User: This site mixes oily side chains with acidic and basic ones, across helices, a strand and loops. How can a nanobody cover the greasy parts without stranding the charges?

The target is a MobA/VirD2-like nuclease domain-containing protein from Enterobacterales: MKGMQKIKRGKSFAGVAQYALKPGAHHKCDPVVIGGNMLGDSALELVAEFDRSKQLRPDVQKPIWHNSLRLPQGESLTNEQWKRIADDYMKRMGFGDTHLRCYVLHDDQAGQHIHIIVVV

The starting nanobody, numbered sequentially, is: QVQLVESGGGLVQAGGTLKLSCAASGSIDGLFSMAWYRQAPGKQRELVASILSDGRTDYADSVKGRFTISKDNAENTLYLRMNSLKPEDTAVYYCKALEILGHDIASYWGQGTQVTVSS

Advisor: Substitutions probe that, with each candidate compared against the baseline, the best design so far. All structures and effects on binding here are computed, not measured.

User: Binder Ser53 in CDR2 hydrogen-bonds to target Asp88 and Arg92; His103 in CDR3 bonds to target Asn67 and Arg70's backbone. Do S53W and H103M strengthen the hold?

Advisor: No, predicted binding weakens. No reliable pose emerges, so the cause is unclear.

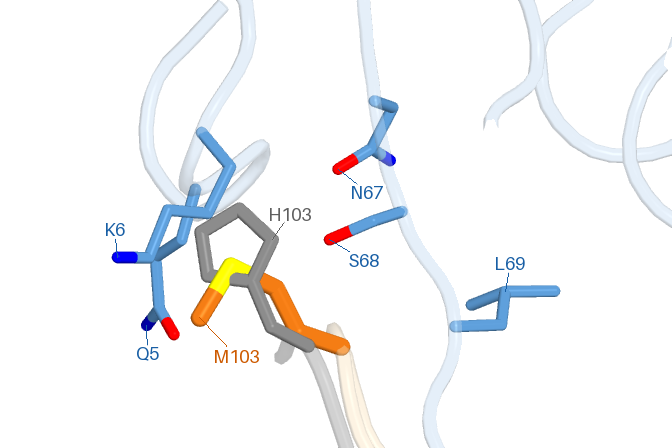
H103M near target Asn67 and Ser68, with the old side chain gray, the new orange and the target blue. Only one of the repeated predictions is pictured each time, with dashes for its possible hydrogen bonds; the discussion ignores those that don't recur across predictions.

User: Imagine D29N, I100K and H103N instead. CDR1's Asp29 grazes target Arg92, and CDR3's Ile100 rests on target Leu69 and Tyr89. How would affinity compare?

Advisor: Predicted affinity is lower. Asn103 keeps histidine's bonds, but Asn29 drifts out of contact, and Lys100 loses Leu69 and brings positive charge near Arg92, plausibly causing repulsion.

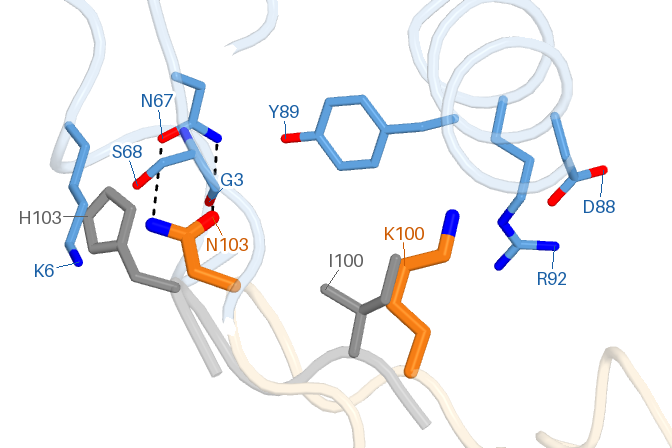
H103N and I100K with target Asn67, Tyr89 and Arg92.

User: In CDR3, Leu98 brushes target Ile85, while Ile105 contacts target Leu69, Arg70, Leu71 and Trp82. Is binding tighter or looser with L98F, I100P and I105N?

Advisor: Far looser, by prediction, and without a trustworthy pose. Losing two oily isoleucines may be responsible, though no substitution is isolated.

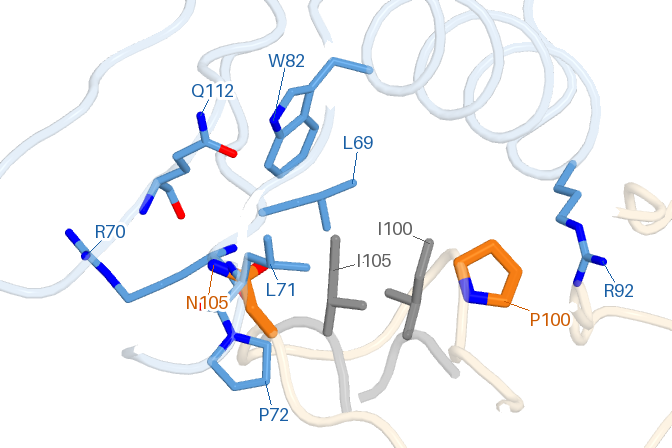
I105N and I100P, laid onto the earlier pose, with target Leu69, Leu71 and Trp82.

User: Binder Asp58 lies against target Arg84, Asp104 skims target Arg70, and Ser107 touches target Pro72 and bonds to Glu75. Is binding better with D58Q, D104W and S107Y?

Advisor: No, it is predicted to be much worse. The placement is uncertain; added bulk or lost acidity could each matter.

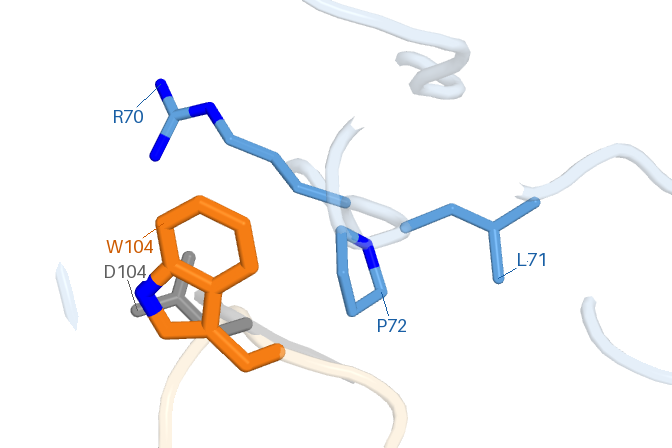
D104W beside target Arg70, Leu71 and Pro72.

User: CDR3's Gly102 just reaches target Leu69. Does G102V, with S53I, sacrifice strength?

Advisor: No, predicted strength is preserved. Val102's backbone bonds to target Asn67 and Tyr89, perhaps offsetting serine's lost hydrogen bonds. The baseline stays.

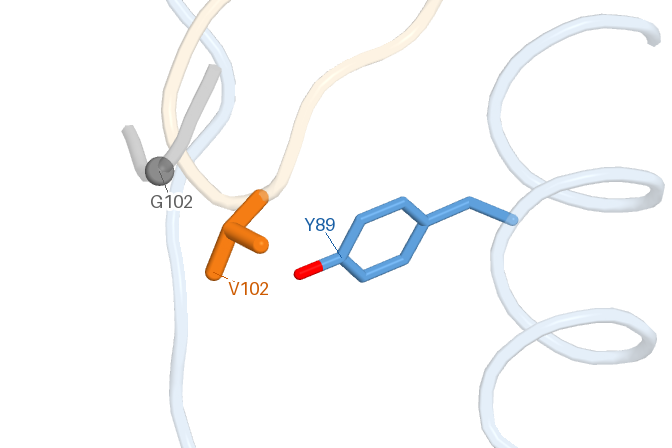
G102V beside target Tyr89.

User: Binder Leu31's backbone bonds to target Arg92. Do D29Y, L31D and I100W improve, impair or maintain binding?

Advisor: They likely impair it severely. With no dependable pose, crowding by tryptophan is only a guess.

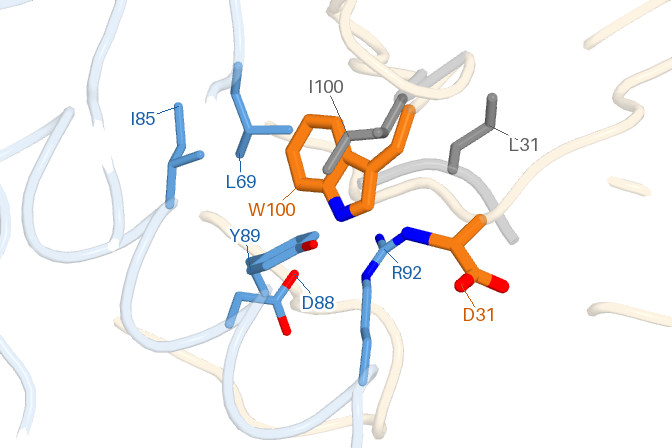
I100W and L31D with target Leu69, Tyr89 and Arg92.

User: CDR1's Phe32 covers target Ile85, Asp88, Tyr89 and Arg92. Do F32D, H103T and D104H strengthen the hold?

Advisor: Yes, predicted binding strengthens, making this the baseline. Asp32 forms a salt bridge with Arg92, despite nearby Asp88. Thr103 keeps the backbone bond to target Arg70, which His104 only grazes. Charge pairing may explain the gain, but three residues change together.

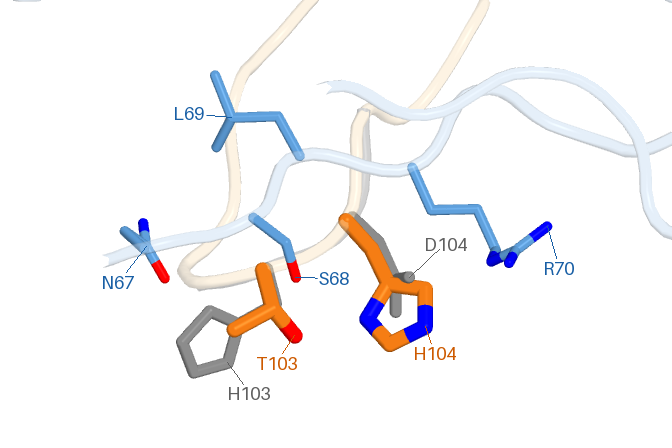
H103T and D104H along target Asn67 to Arg70.

User: Binder Asp58 now pairs with target Arg84, and Leu98 touches target Leu77. Imagine D32E, D58G and L98V: how would affinity compare?

Advisor: Predicted affinity is far lower. Glu32 retains the bridge to Arg92, but Gly58 cannot pair with Arg84 and Val98 falls short of Leu77. Those two losses are the likelier causes.

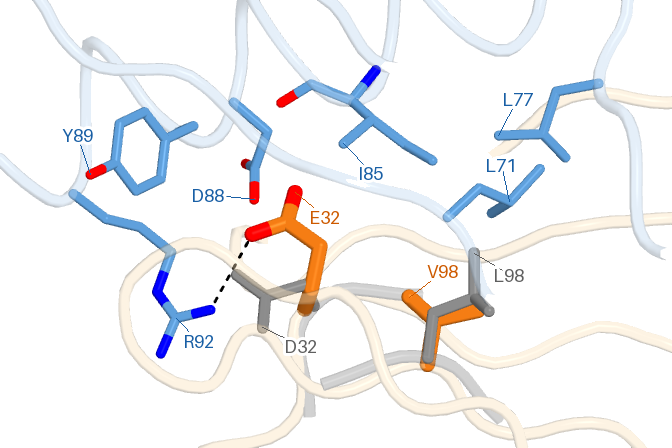
D32E and L98V with target Leu77, Asp88 and Arg92.

User: CDR2's Leu52 sits against target Arg84 and Asp88. Tighter or looser with L52Y?

Advisor: Tighter, by prediction, and it joins the baseline. Tyr52 lies against target Gln81 and Arg84; its broad ring probably suits these long polar side chains.

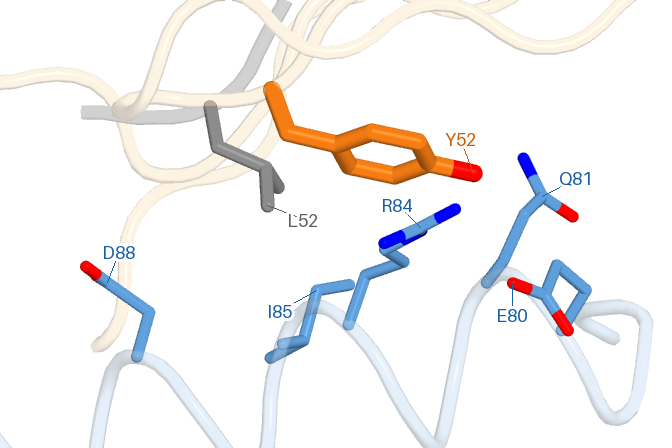
L52Y with target Gln81, Arg84 and Asp88.

User: Binder Ser53 still bonds to target Asp88. Is binding better with S53N and Y52T, replacing that ring?

Advisor: No, it is predicted to be about the same. Thr52 touches target Arg84 and Asp88, and Asn53 meets target Arg92. These contacts may compensate for the ring, but the baseline stands.

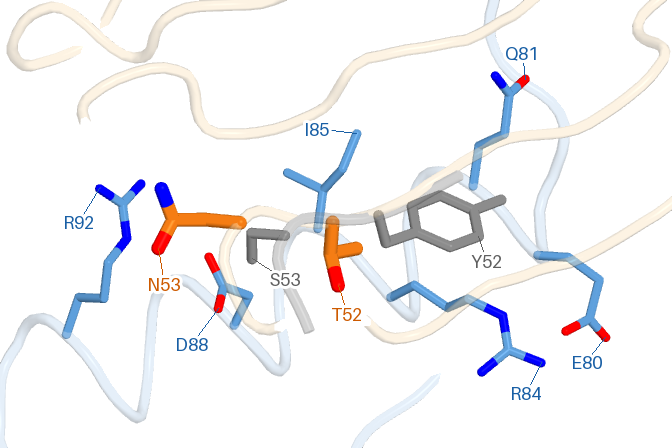
Y52T and S53N with target Arg84, Asp88 and Arg92.

User: Do D32E, S53M and I105L sacrifice strength, given the binder's bridge to Arg92, bond to Asp88 and hydrophobic packing?

Advisor: No, computed strength holds. Glu32 keeps the bridge, Met53 leans on target Arg92, and Leu105 retains target Leu71 and Trp82. Glutamate seems tolerable, further implicating D58G or L98V earlier.

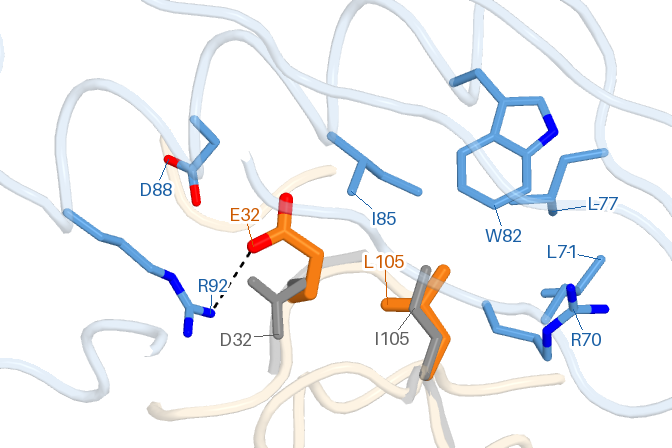
I105L and D32E with target Leu71, Trp82 and Arg92.

User: CDR2's Arg56 rests against target Arg84, positive beside positive. What is the estimate for R56I?

Advisor: It likely maintains binding. Ile56 keeps the contact without the charge, while Tyr52 loses target Gln81. Any relief from repulsion seems small or offset.

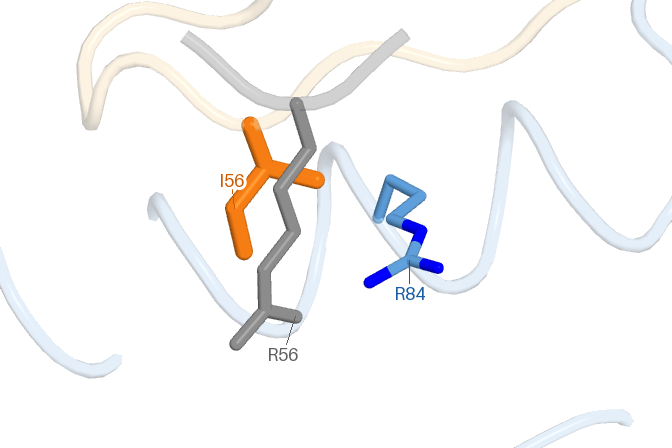
R56I beside target Arg84.

User: Binder Ser53 and Ser107 hydrogen-bond to target Asp88 and Glu75, respectively. Do S53R and S107A strengthen the hold?

Advisor: Yes, predicted binding strengthens, and both enter the baseline. Arg53 lies along target Asp88 and Arg92, despite sharing the latter's charge, and Ala107 touches Glu75. Packing may replace the hydrogen bonds, though the contacts don't clearly explain the gain.

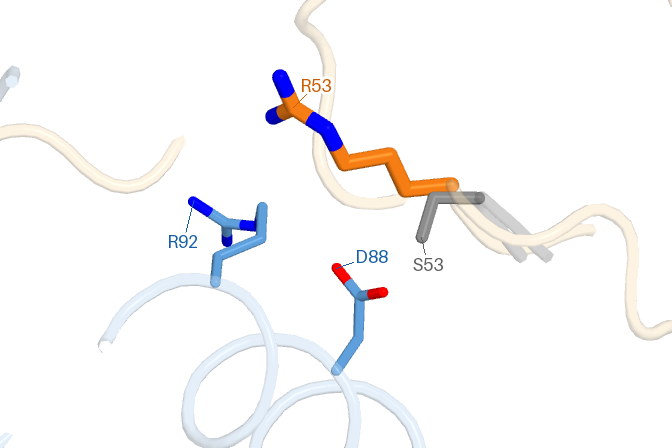
S53R with target Asp88 and Arg92.

User: CDR3's Leu101 has no lasting target contact. Imagine only L101Y: how would affinity compare?

Advisor: Predicted affinity is comparable. Tyr101 merely brushes target Lys2, probably too lightly to matter.

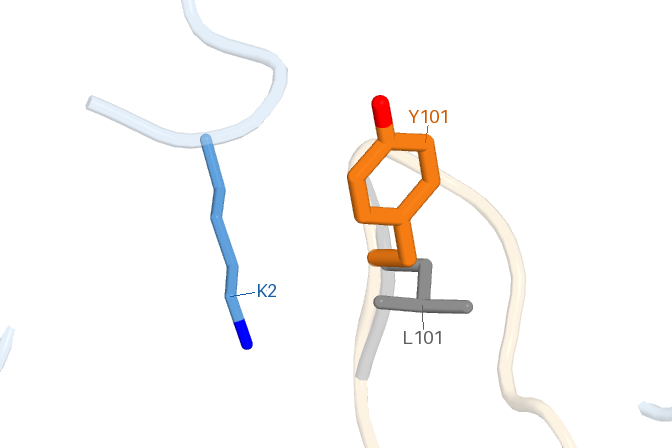
L101Y near target Lys2.

User: Binder Gly102 skims target Leu69, and Ile105 occupies the patch around target Trp82. Tighter or looser with L101I, G102T and I105F?

Advisor: Neither, by prediction. Ile101 stays clear, Thr102 grazes target Leu69 and Tyr89, and Phe105 also reaches target Ile85. The patch seems to accept various hydrophobic shapes.

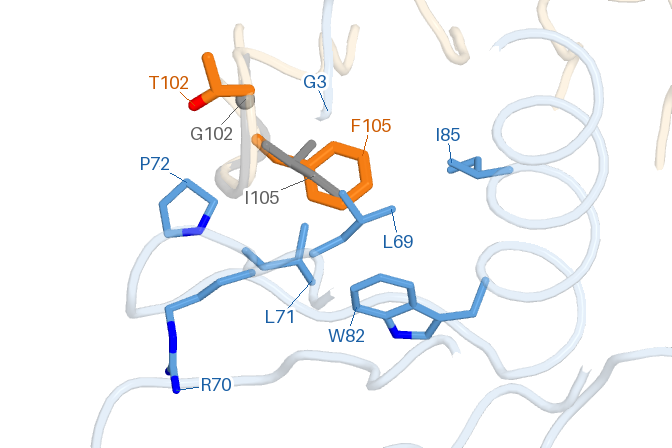
I105F and G102T with target Leu69, Trp82 and Ile85.

User: Binder His104 now rests on target Arg70. Is binding better with the reversal H104D?

Advisor: No, the prediction is about the same. Asp104 makes only glancing contact. This suggests the earlier gain came from F32D, H103T or both.

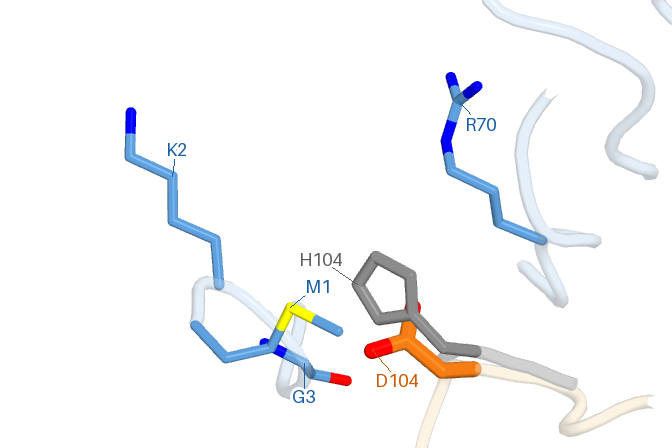
H104D near target Arg70.

User: CDR2's Asp54 sits near target Asp88, another acid, and CDR3's Glu99 has no steady partner. Do D54S and E99R sacrifice strength?

Advisor: No, predicted strength is preserved. Ser54 hydrogen-bonds to Asp88, while Arg99 finds no partner. The contacts don't explain why removing the repulsion brings no gain.

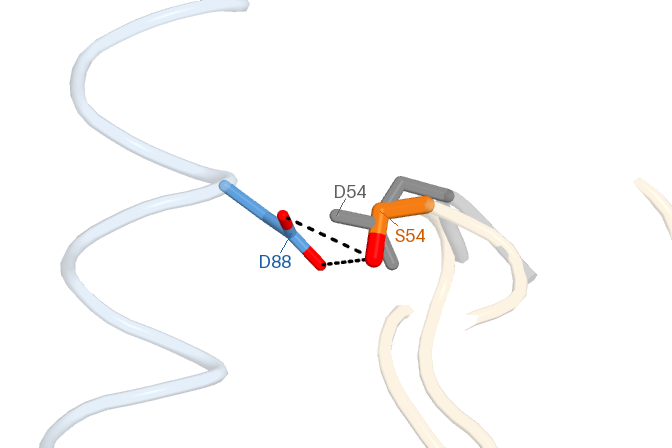
D54S beside target Asp88.

User: CDR3's Lys96 forms a salt bridge with target Glu75. What is the estimate for K96R?

Advisor: It likely maintains binding. Arg96 keeps the bridge and adds a bond to target Ser76's backbone, so either positive residue seems adequate.

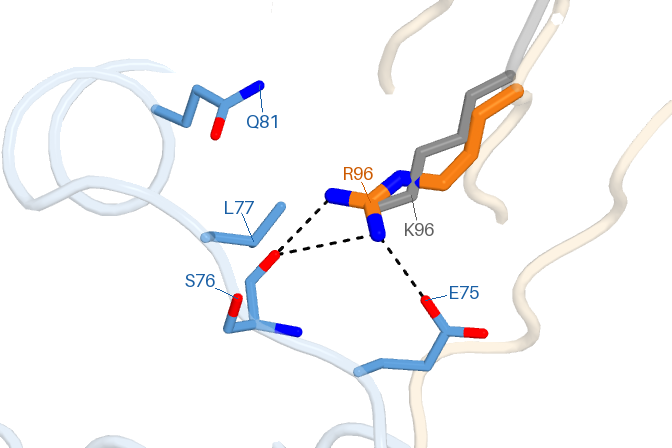
K96R with target Glu75 and Ser76.

User: Which design is best overall?

Advisor: The one carrying F32D, L52Y, S53R, H103T, D104H and S107A. It has a confidently modelled interface and is predicted to bind far better than the start.

Its sequence is: QVQLVESGGGLVQAGGTLKLSCAASGSIDGLDSMAWYRQAPGKQRELVASIYRDGRTDYADSVKGRFTISKDNAENTLYLRMNSLKPEDTAVYYCKALEILGTHIAAYWGQGTQVTVSS

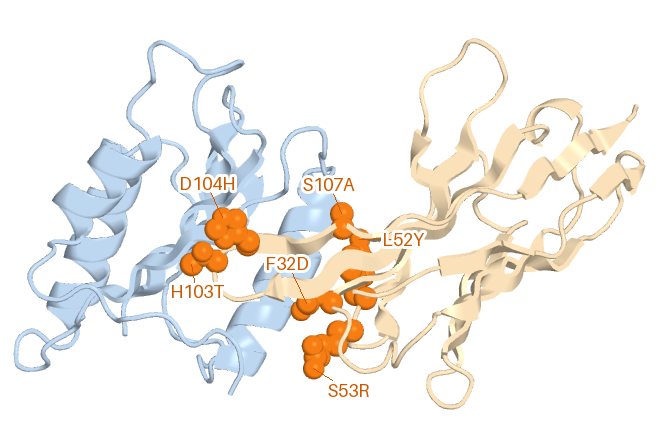
The final complex, with the target pale blue, the binder pale orange and substituted side chains as orange spheres.

User: What does this target want from a binder?

Advisor: The predictions favor a hydrophobic CDR3 core: isoleucine, leucine or phenylalanine at 105 against target Leu71 and Trp82, Ile100 on target Leu69 and Tyr89, and Leu98 on target Leu77. The backbones of binder residues 103 and 105 bond to target Arg70.

Around that core, they favor complementary charges: acids at binder 32 and 58 for target Arg92 and Arg84, and a base at 96 for target Glu75. Tyr52 against the target helix is the only isolated gain, while Arg53 and Ala107 help as a pair.

They disfavor replacing binder Ile100, Leu98 or Asp58, making 105 polar, or putting bulky rings at 53 or 107, though all those warnings come from combined substitutions. Adding peripheral contacts or removing like-charge neighbours brings little predicted benefit.